# Substitutions at a nanobody interface with a tetratricopeptide repeat protein

The target is a tetratricopeptide repeat protein from Methanobrevibacter.

Target sequence: MGLTDKIFKKEEEKSSREVGSNFDKSDAEKIFDALYRVEAKEKRQVSENMQKGLNQVKDISDLMNKGQSLMMSDKLDDAIPVFKQILAINPDNGEAYTCLADIYNLQDDRQNEISILKSAIQNIKSDGKTKNELMKRLKELNN

Starting nanobody, numbered sequentially rather than by an antibody scheme: QVQLQESGGGLVQPGGSLRLSCAASGTTFINRIMGWYRQAPGKERELVASISYNGNTYYAESVEGRFTISRDNVKNTLYLQMNSLKPEDTAMYYCRDLRTNSWGQGTQVTVSS

In silico complex, binder last:
């Protein structure tokens, strides 16, 4: 819509100099078709971005299920890389930080528990409730 | 310190239903990673179902579609609804809070005609 208006205005300015001999309806149709292709590409790009986002949500959901199953089966060392993979896809995922902190706590690995809690505080942006809970947990460990 | 107490076990016929409860005490917040495990005589304890902080659930293949784990954060209680019970479901059932590695005492489920 806005792009179409800009192109038509540009064509009008250009045609005041070239009017009469070389401009015809075929040229206008070519420009119009090009505008349609640009709009179609933009709609395709939006659809592709939406599908990429849906695939990432599915991937994170599958990884969360796998990591949770490993945790609950006491396969803590195997669960760690699964949750780290979730964070590689989405560093804003509060549950992955919480799961890693719980794993390190179960392993008595205070250094890594503190490290992952600090990372969570730095990287969580959208889940303020989880961020605040992890901040409180970090303060308790440092006392 | 979390204290867990299971209840709701008993004797039931094949095809029947039971609902297990796990009440948590000693904390003001129970919204954690928790699960139900079971152990039949002579067998290793196995994970039956779990629920994460965000409510995501997992089920063992042997119970999927028949059992449902749920949590009531107001009552600080974890539930296991068991439908279409089979003799193979006979076991002692335990709940677990993963963060503190706390276990309940267990409740017996016996499925027999």
């Amino acid at each position: 819509m806005g792009l179409t208006d800009k192109i038509f205005k540009k064509e009008e300015e250009k045609s005041s100099r070239e009017v009469g001999s070389n401009f015809d309806k075929s040229d206008a149709e070519k420009i119009f078709d090009a505008l349609y292709r640009v709009e179609a590409k933009e709609k395709r790009q939006v659809s592709e971005n939406m599908q990429k986002g849906l695939n990432q949500v599915k991937d994170i959901s599958d990884l969360m299920n796998k990591g949770q199953s490993l945790m609950m089966s006491d396969k803590l060392d195997d669960a760690i890389p699964v949750f780290k993979q979730i964070l590689a896809i989405n560093p804003d995922n509060g549950e992955a930080y919480t799961c890693l902190a719980d794993i390190y706590n179960l392993q008595d690995d205070r250094q890594n528990e503190i490290s992952i809690l600090k990372s969570a505080i730095q990287n969580i942006k959208s889940d303020g409730k989880t961020k605040n809970e992890l901040m409180k947990r970090l303060k308790e460990l440092n006392n | 310190q979390v204290q867990l107490q299971e209840s709701g076990g008993g004797l039931v016929q094949p095809g029947g239903s039971l609902r297990l409860s796990c009440a948590a005490s000693g904390t003001t917040f129970i919204n954690r990673i928790m699960g139900w495990y079971r152990q039949a005589p002579g067998k290793e304890r196995e994970l039956v179902a779990s629920i994460s902080y965000n409510g995501n659930t997992y089920y063992a293949e042997s119970v999927e579609g028949r059992f449902t784990i749920s949590r009531d954060n107001v009552k600080n209680t974890l539930y296991l609804q068991m439908n279409s019970l089979k003799p193979e479901d006979t076991a002692m059932y335990y709940c677990r809070d993963l963060r503190t590695n706390s276990w309940g005492q267990g409740t017996q489920v016996t499925v027999s005609s």

All structures and changes in binding are computed, not measured.

## CDR1, CDR2 and CDR3 along the target helices

The first step combines I33Y in CDR1 with S50V and I51W in CDR2. Binder I33 rests on target M71, S50 hydrogen-bonds to target Q68 and contacts M72, and I51 only grazes Q68. Provided these substitutions are present, the binder's hold on the target is predicted to loosen greatly. No reliable pose emerges to show which is responsible, and the starting design remains the parent sequence.

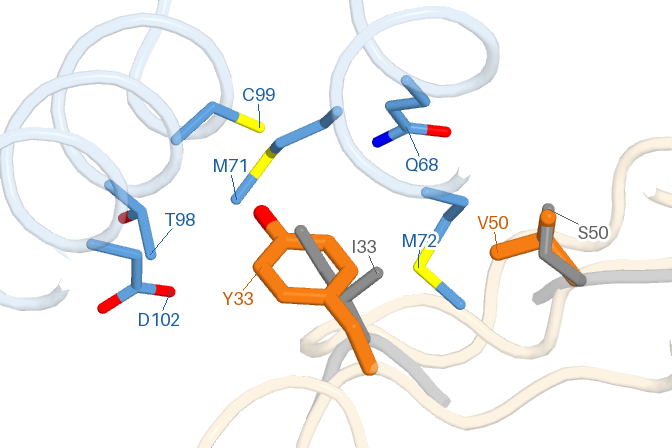
I33Y and S50V near target Q68, M71 and M72, with old side chains in gray, new ones in orange and target residues in blue. Dashes in these pictures mark polar contacts in a single prediction; some don't hold up in repeat predictions, and the text doesn't count them.

The next step makes Y53N, N56H and N101M. Binder Y53 brushes target E95 and T130, N56 brushes M64, Q68 and E95, and N101 lies against L106. Should these substitutions be made, predicted recognition of the target deteriorates sharply. H56 engages target M64 and N65, but M101 finds no stable partner, and binder I33 and R99 lose their respective contacts with M71 and N105. The losses may outweigh the gain, and the set is dropped.

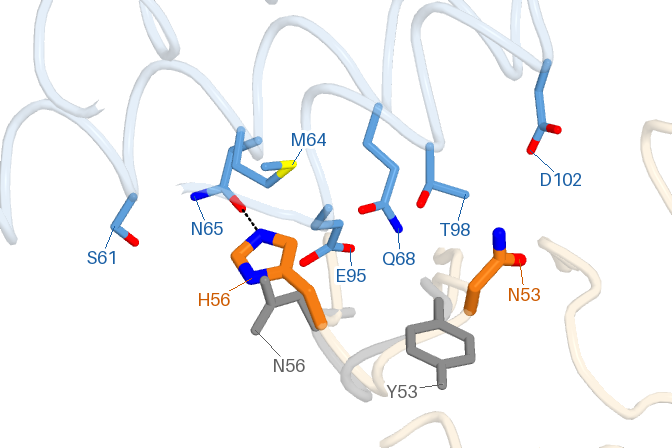
Y53N and N56H with target M64, N65, E95 and D102.

G35D places an acid at a CDR1 glycine that lightly touches target M72. If we introduce it, we expect far looser binding. The variant cannot be placed reliably and is discarded. A charged side chain probably fits poorly in the small space beside this nonpolar methionine.

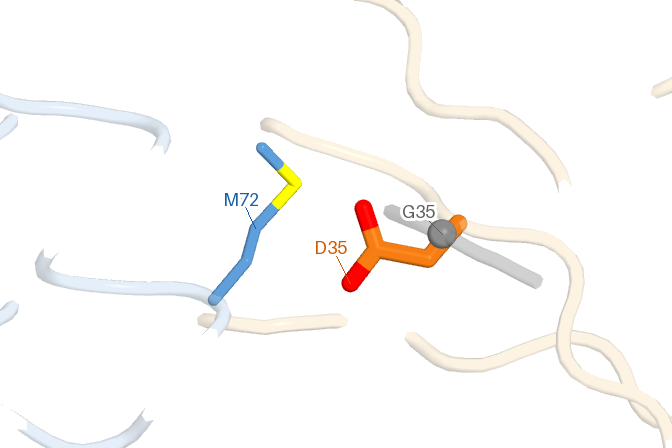
G35D beside target M72.

I33V shortens a side chain resting on target M71, while L98W enlarges a CDR3 residue lying against M71, M72 and L106. In this variant, the modelled interaction is weakened, so neither is kept. Both new residues retain those partners, but binder S50 loses its hydrogen bond to target Q68. Redistributing bulk over the methionines may shift the neighboring fit.

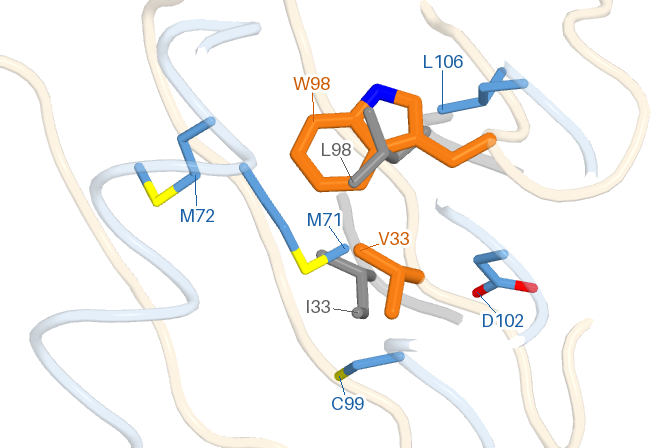
L98W and I33V with target M71, M72 and L106.

G35R and S50K put long, positive side chains where the binder's glycine skims target M72 and its serine contacts Q68 and M72. Applied together, they yield a much looser predicted binder and are set aside. There is no dependable pose, although crowding charges around M72 is a plausible cause.

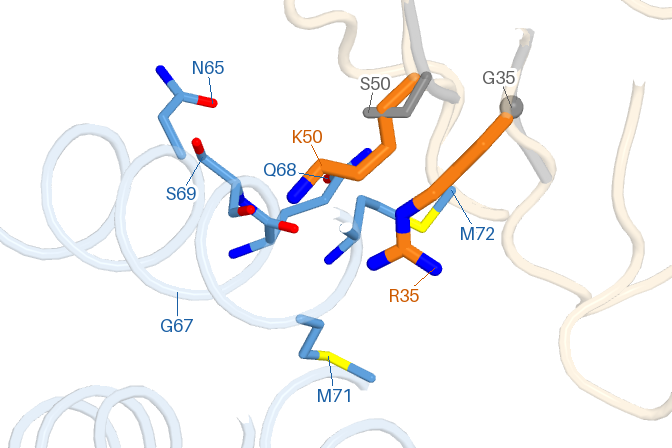
S50K and G35R, overlaid on the parent pose, near target Q68, M71 and M72.

## CDR2 and the surface around target Q68 and E95

S50Y, N54S and Y58F replace the serine contacting target Q68 and M72, the asparagine hydrogen-bonded to E95, and the tyrosine resting on S69. When introduced into this binder, they have essentially no effect on predicted binding. The pose changes, however: Y50 covers target M71 and M72 and bonds to D102, F58 meets Q68, E95, T98 and C99, and S54 grazes E133 and R137. One arrangement apparently trades evenly for another, and the parent sequence stays.

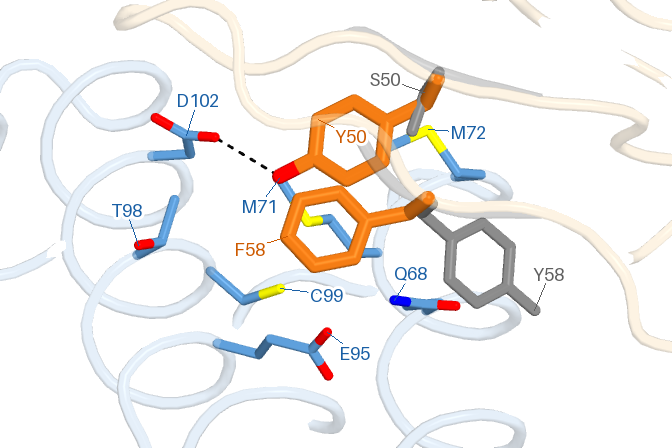
S50Y and Y58F near target M71, M72, E95 and D102, with the parent overlaid on the variant's pose.

N56R lengthens a residue that only just reaches target M64, Q68 and E95. Provided it is present, the binder's hold is expected to tighten. R56 forms a salt bridge with target E95, hydrogen-bonds to S61, lies along M64 and N65, and makes a backbone hydrogen bond to Q68. Arginine's reach and branched, charged tip likely suit this largely polar patch. N56R enters the parent sequence.

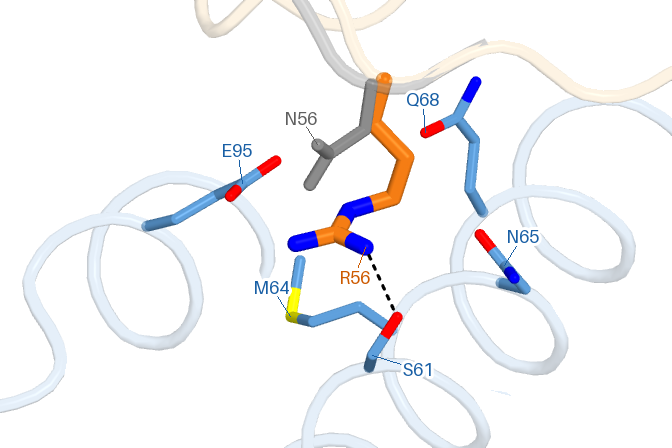
N56R with target S61, M64, N65, Q68 and E95.

I51Y, R56I and T57N replace that arginine along with I51, which skims target Q68, and T57, which skims N65 and Q68. Should they be made, recognition is predicted to deteriorate. I56 keeps only the contact with target M64, while Y51 and N57 remain marginal. Losing arginine's polar bonds is the likely cost, and the parent sequence stands.

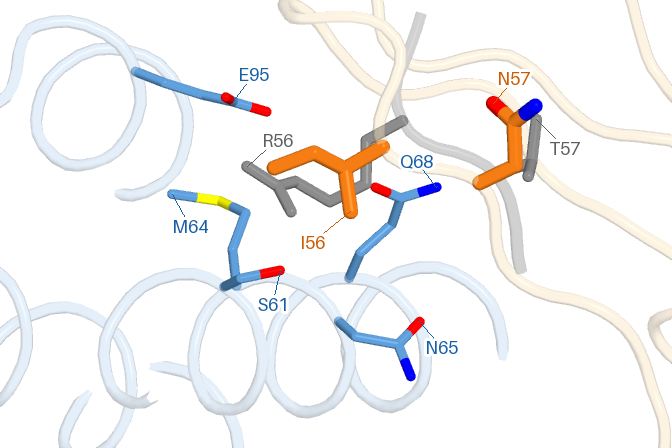
R56I and T57N near target S61, M64, N65 and E95.

R56K substitutes another positive residue for the arginine spanning target S61, M64, N65, Q68 and E95. If we introduce it, the prediction is looser binding. K56 retains only the hydrogen bond to S61, and binder N54 and Y58 lose their packing against target E95 and S69, respectively. Charge alone therefore seems insufficient, and R56 stays.

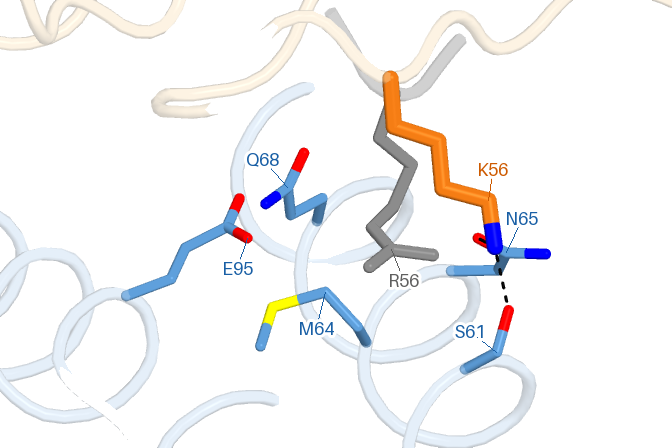
R56K with target S61, N65 and E95.

## The target methionines and their polar border

I33F and Y58N alter the isoleucine now lying on target M71 and M72 and the tyrosine against S69. In this variant, the computed interaction is strengthened. F33 covers both methionines and extends to target Q68, while N58 meets N65. Binder R56 gains a hydrogen bond to N65 and N101 settles against L106, although S50 loses its bond to Q68 and N54 its packing on E95. Broader nonpolar coverage may contribute, but neither substitution is tested alone. Both are carried forward.

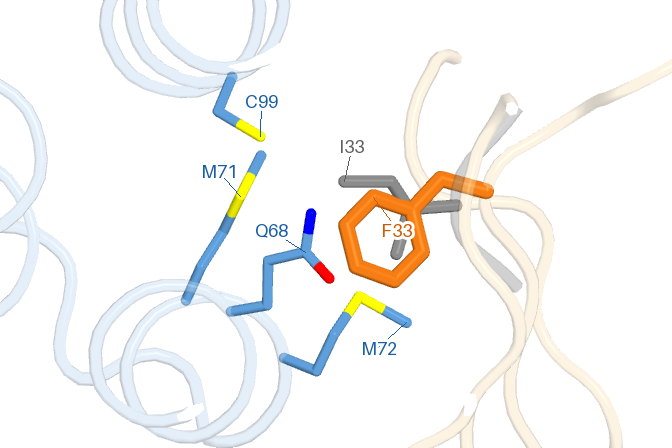
I33F with target Q68, M71, M72 and C99.

Y53S and R56F follow. Binder Y53 now rests on target E95 and T98 and bonds to D102, while R56 engages S61, M64, N65 and E95. The pair yields a far looser binder in the model and is not retained. S53 hydrogen-bonds to E95 and binder N54 packs there again, but F56 has no lasting contact. Giving up both original sets of contacts probably explains the decline.

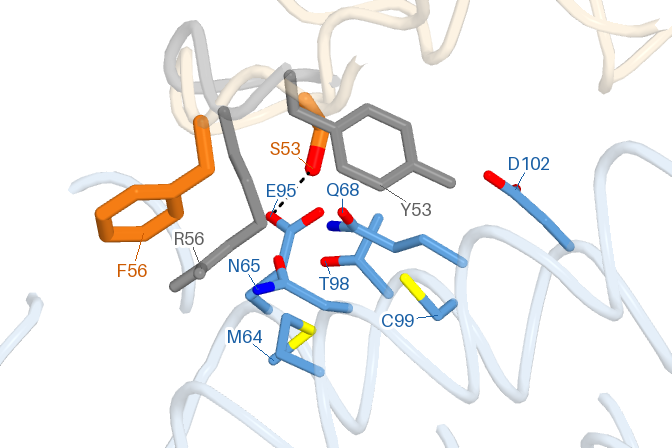
R56F and Y53S near target M64, N65, E95 and D102.

M34E, G35D and L98Y change two CDR1 residues that graze target M72 and the leucine against M71, M72 and L106. When introduced, they severely impair predicted binding and are discarded. No trustworthy pose is found. G35D was damaging alone and could suffice here, leaving the effects of the other two unresolved.

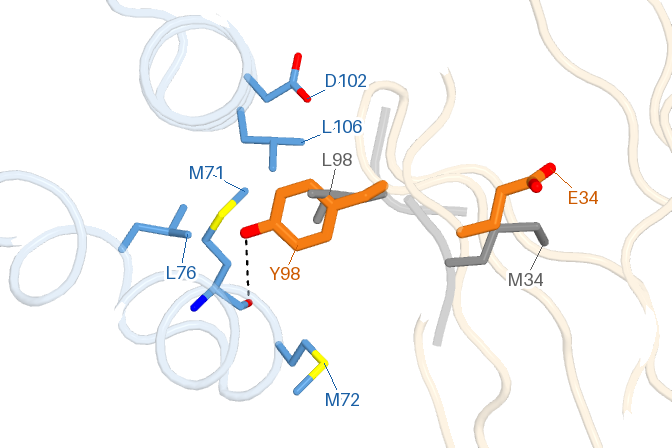
L98Y and M34E with target M71, M72 and L106.

## Target D74, D102 and the intervening surface

R96F and R99W exchange two CDR3 arginines for aromatics. Binder R96 pairs with target D74 and bonds to the M72 backbone, while R99 pairs with D102 near the like-charged R137. Provided both substitutions are present, the modelled hold loosens greatly, so the arginines stay. No reliable pose results, plausibly because neither ring can replace a salt bridge.

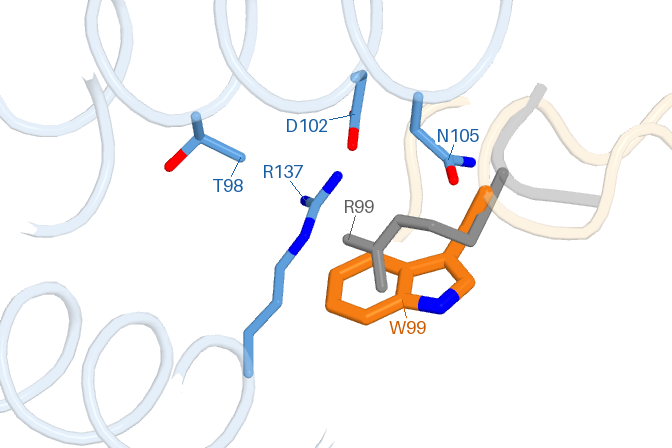
R99W near target T98, D102, N105 and R137.

I30N, N31P and S50F affect two CDR1 residues without stable target contacts and the serine resting on target M72. Should they be made, recognition is predicted to improve. F50 spreads across target Q68, S69 and M72, N30 brushes E133, and P31 has no steady partner. Binder N54 gains packing on E95 and R56 on N65, though R56 loses its salt bridge to E95. The ring's wider footprint is a plausible contributor, but effects of N30 and P31 on loop shape cannot be separated from it. All three join the parent sequence.

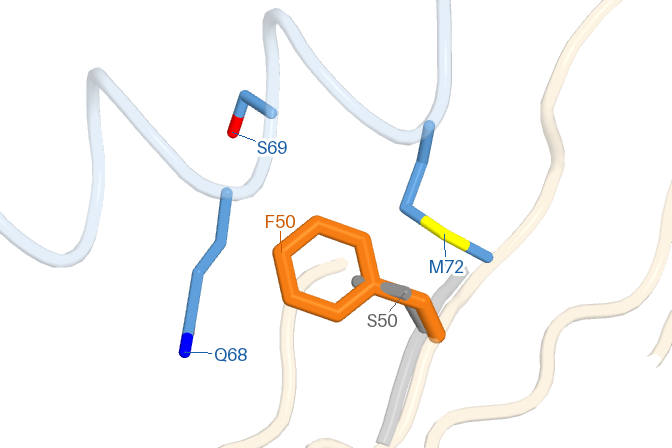
S50F with target Q68, S69 and M72.

R99N neutralizes the arginine that lies against target D102 and forms a salt bridge with it, close to target R137. If we introduce it, we expect much looser binding. N99 makes only a hydrogen bond to D102. Binder Y53 loses its own bond to D102 and R56 its packing on N65, while F33 and Y53 gain contacts with C99 and E95, respectively. The salt bridge apparently outweighs any repulsion from R137, and R99 is kept.

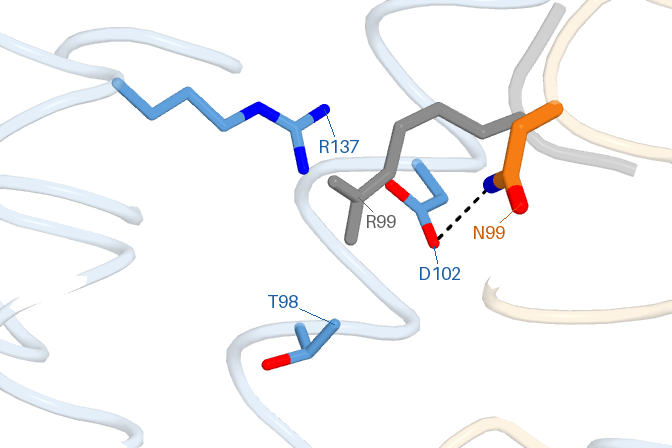
R99N with target T98, D102 and R137.

## The assembled interface

The best design carries I30N, N31P, I33F, S50F, N56R and Y58N. It is predicted to bind far better than the starting nanobody, with a confidently modelled interface.

Final sequence: QVQLQESGGGLVQPGGSLRLSCAASGTTFNPRFMGWYRQAPGKERELVAFISYNGRTNYAESVEGRFTISRDNVKNTLYLQMNSLKPEDTAMYYCRDLRTNSWGQGTQVTVSS

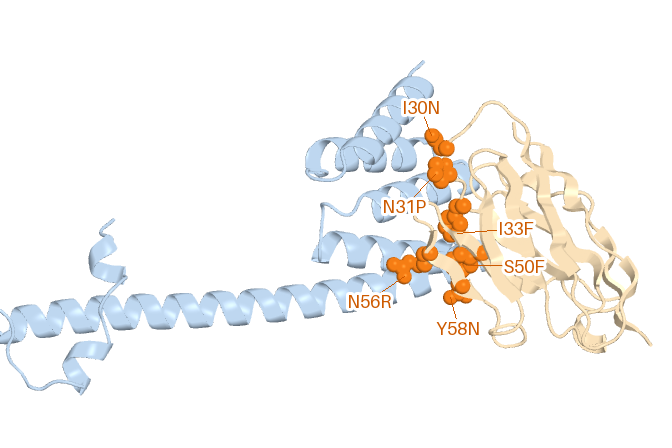
The final complex, with the target in pale blue, the binder in pale orange and substituted side chains as orange spheres.

The predictions favor nonpolar coverage of target M71 and M72, supplied by binder F33, F50 and L98 together with framework Y37 and L47. Phenylalanine appears to suit positions 33 and 50, although each arrived with other substitutions. Bulk is no general remedy, since variants containing Y33, W98 or Y98 fare worse.

Around this patch, the predictions favor polar partners: binder S52 and N54 for target E95, Y53 for D102, and R96 for D74. Single substitutions give the clearest support to arginine at position 56, reaching target S61, M64 and N65, and at position 99, pairing with D102. They argue against lysine at 56, asparagine at 99 and aspartate at 35, where glycine is best left in place beside target M72.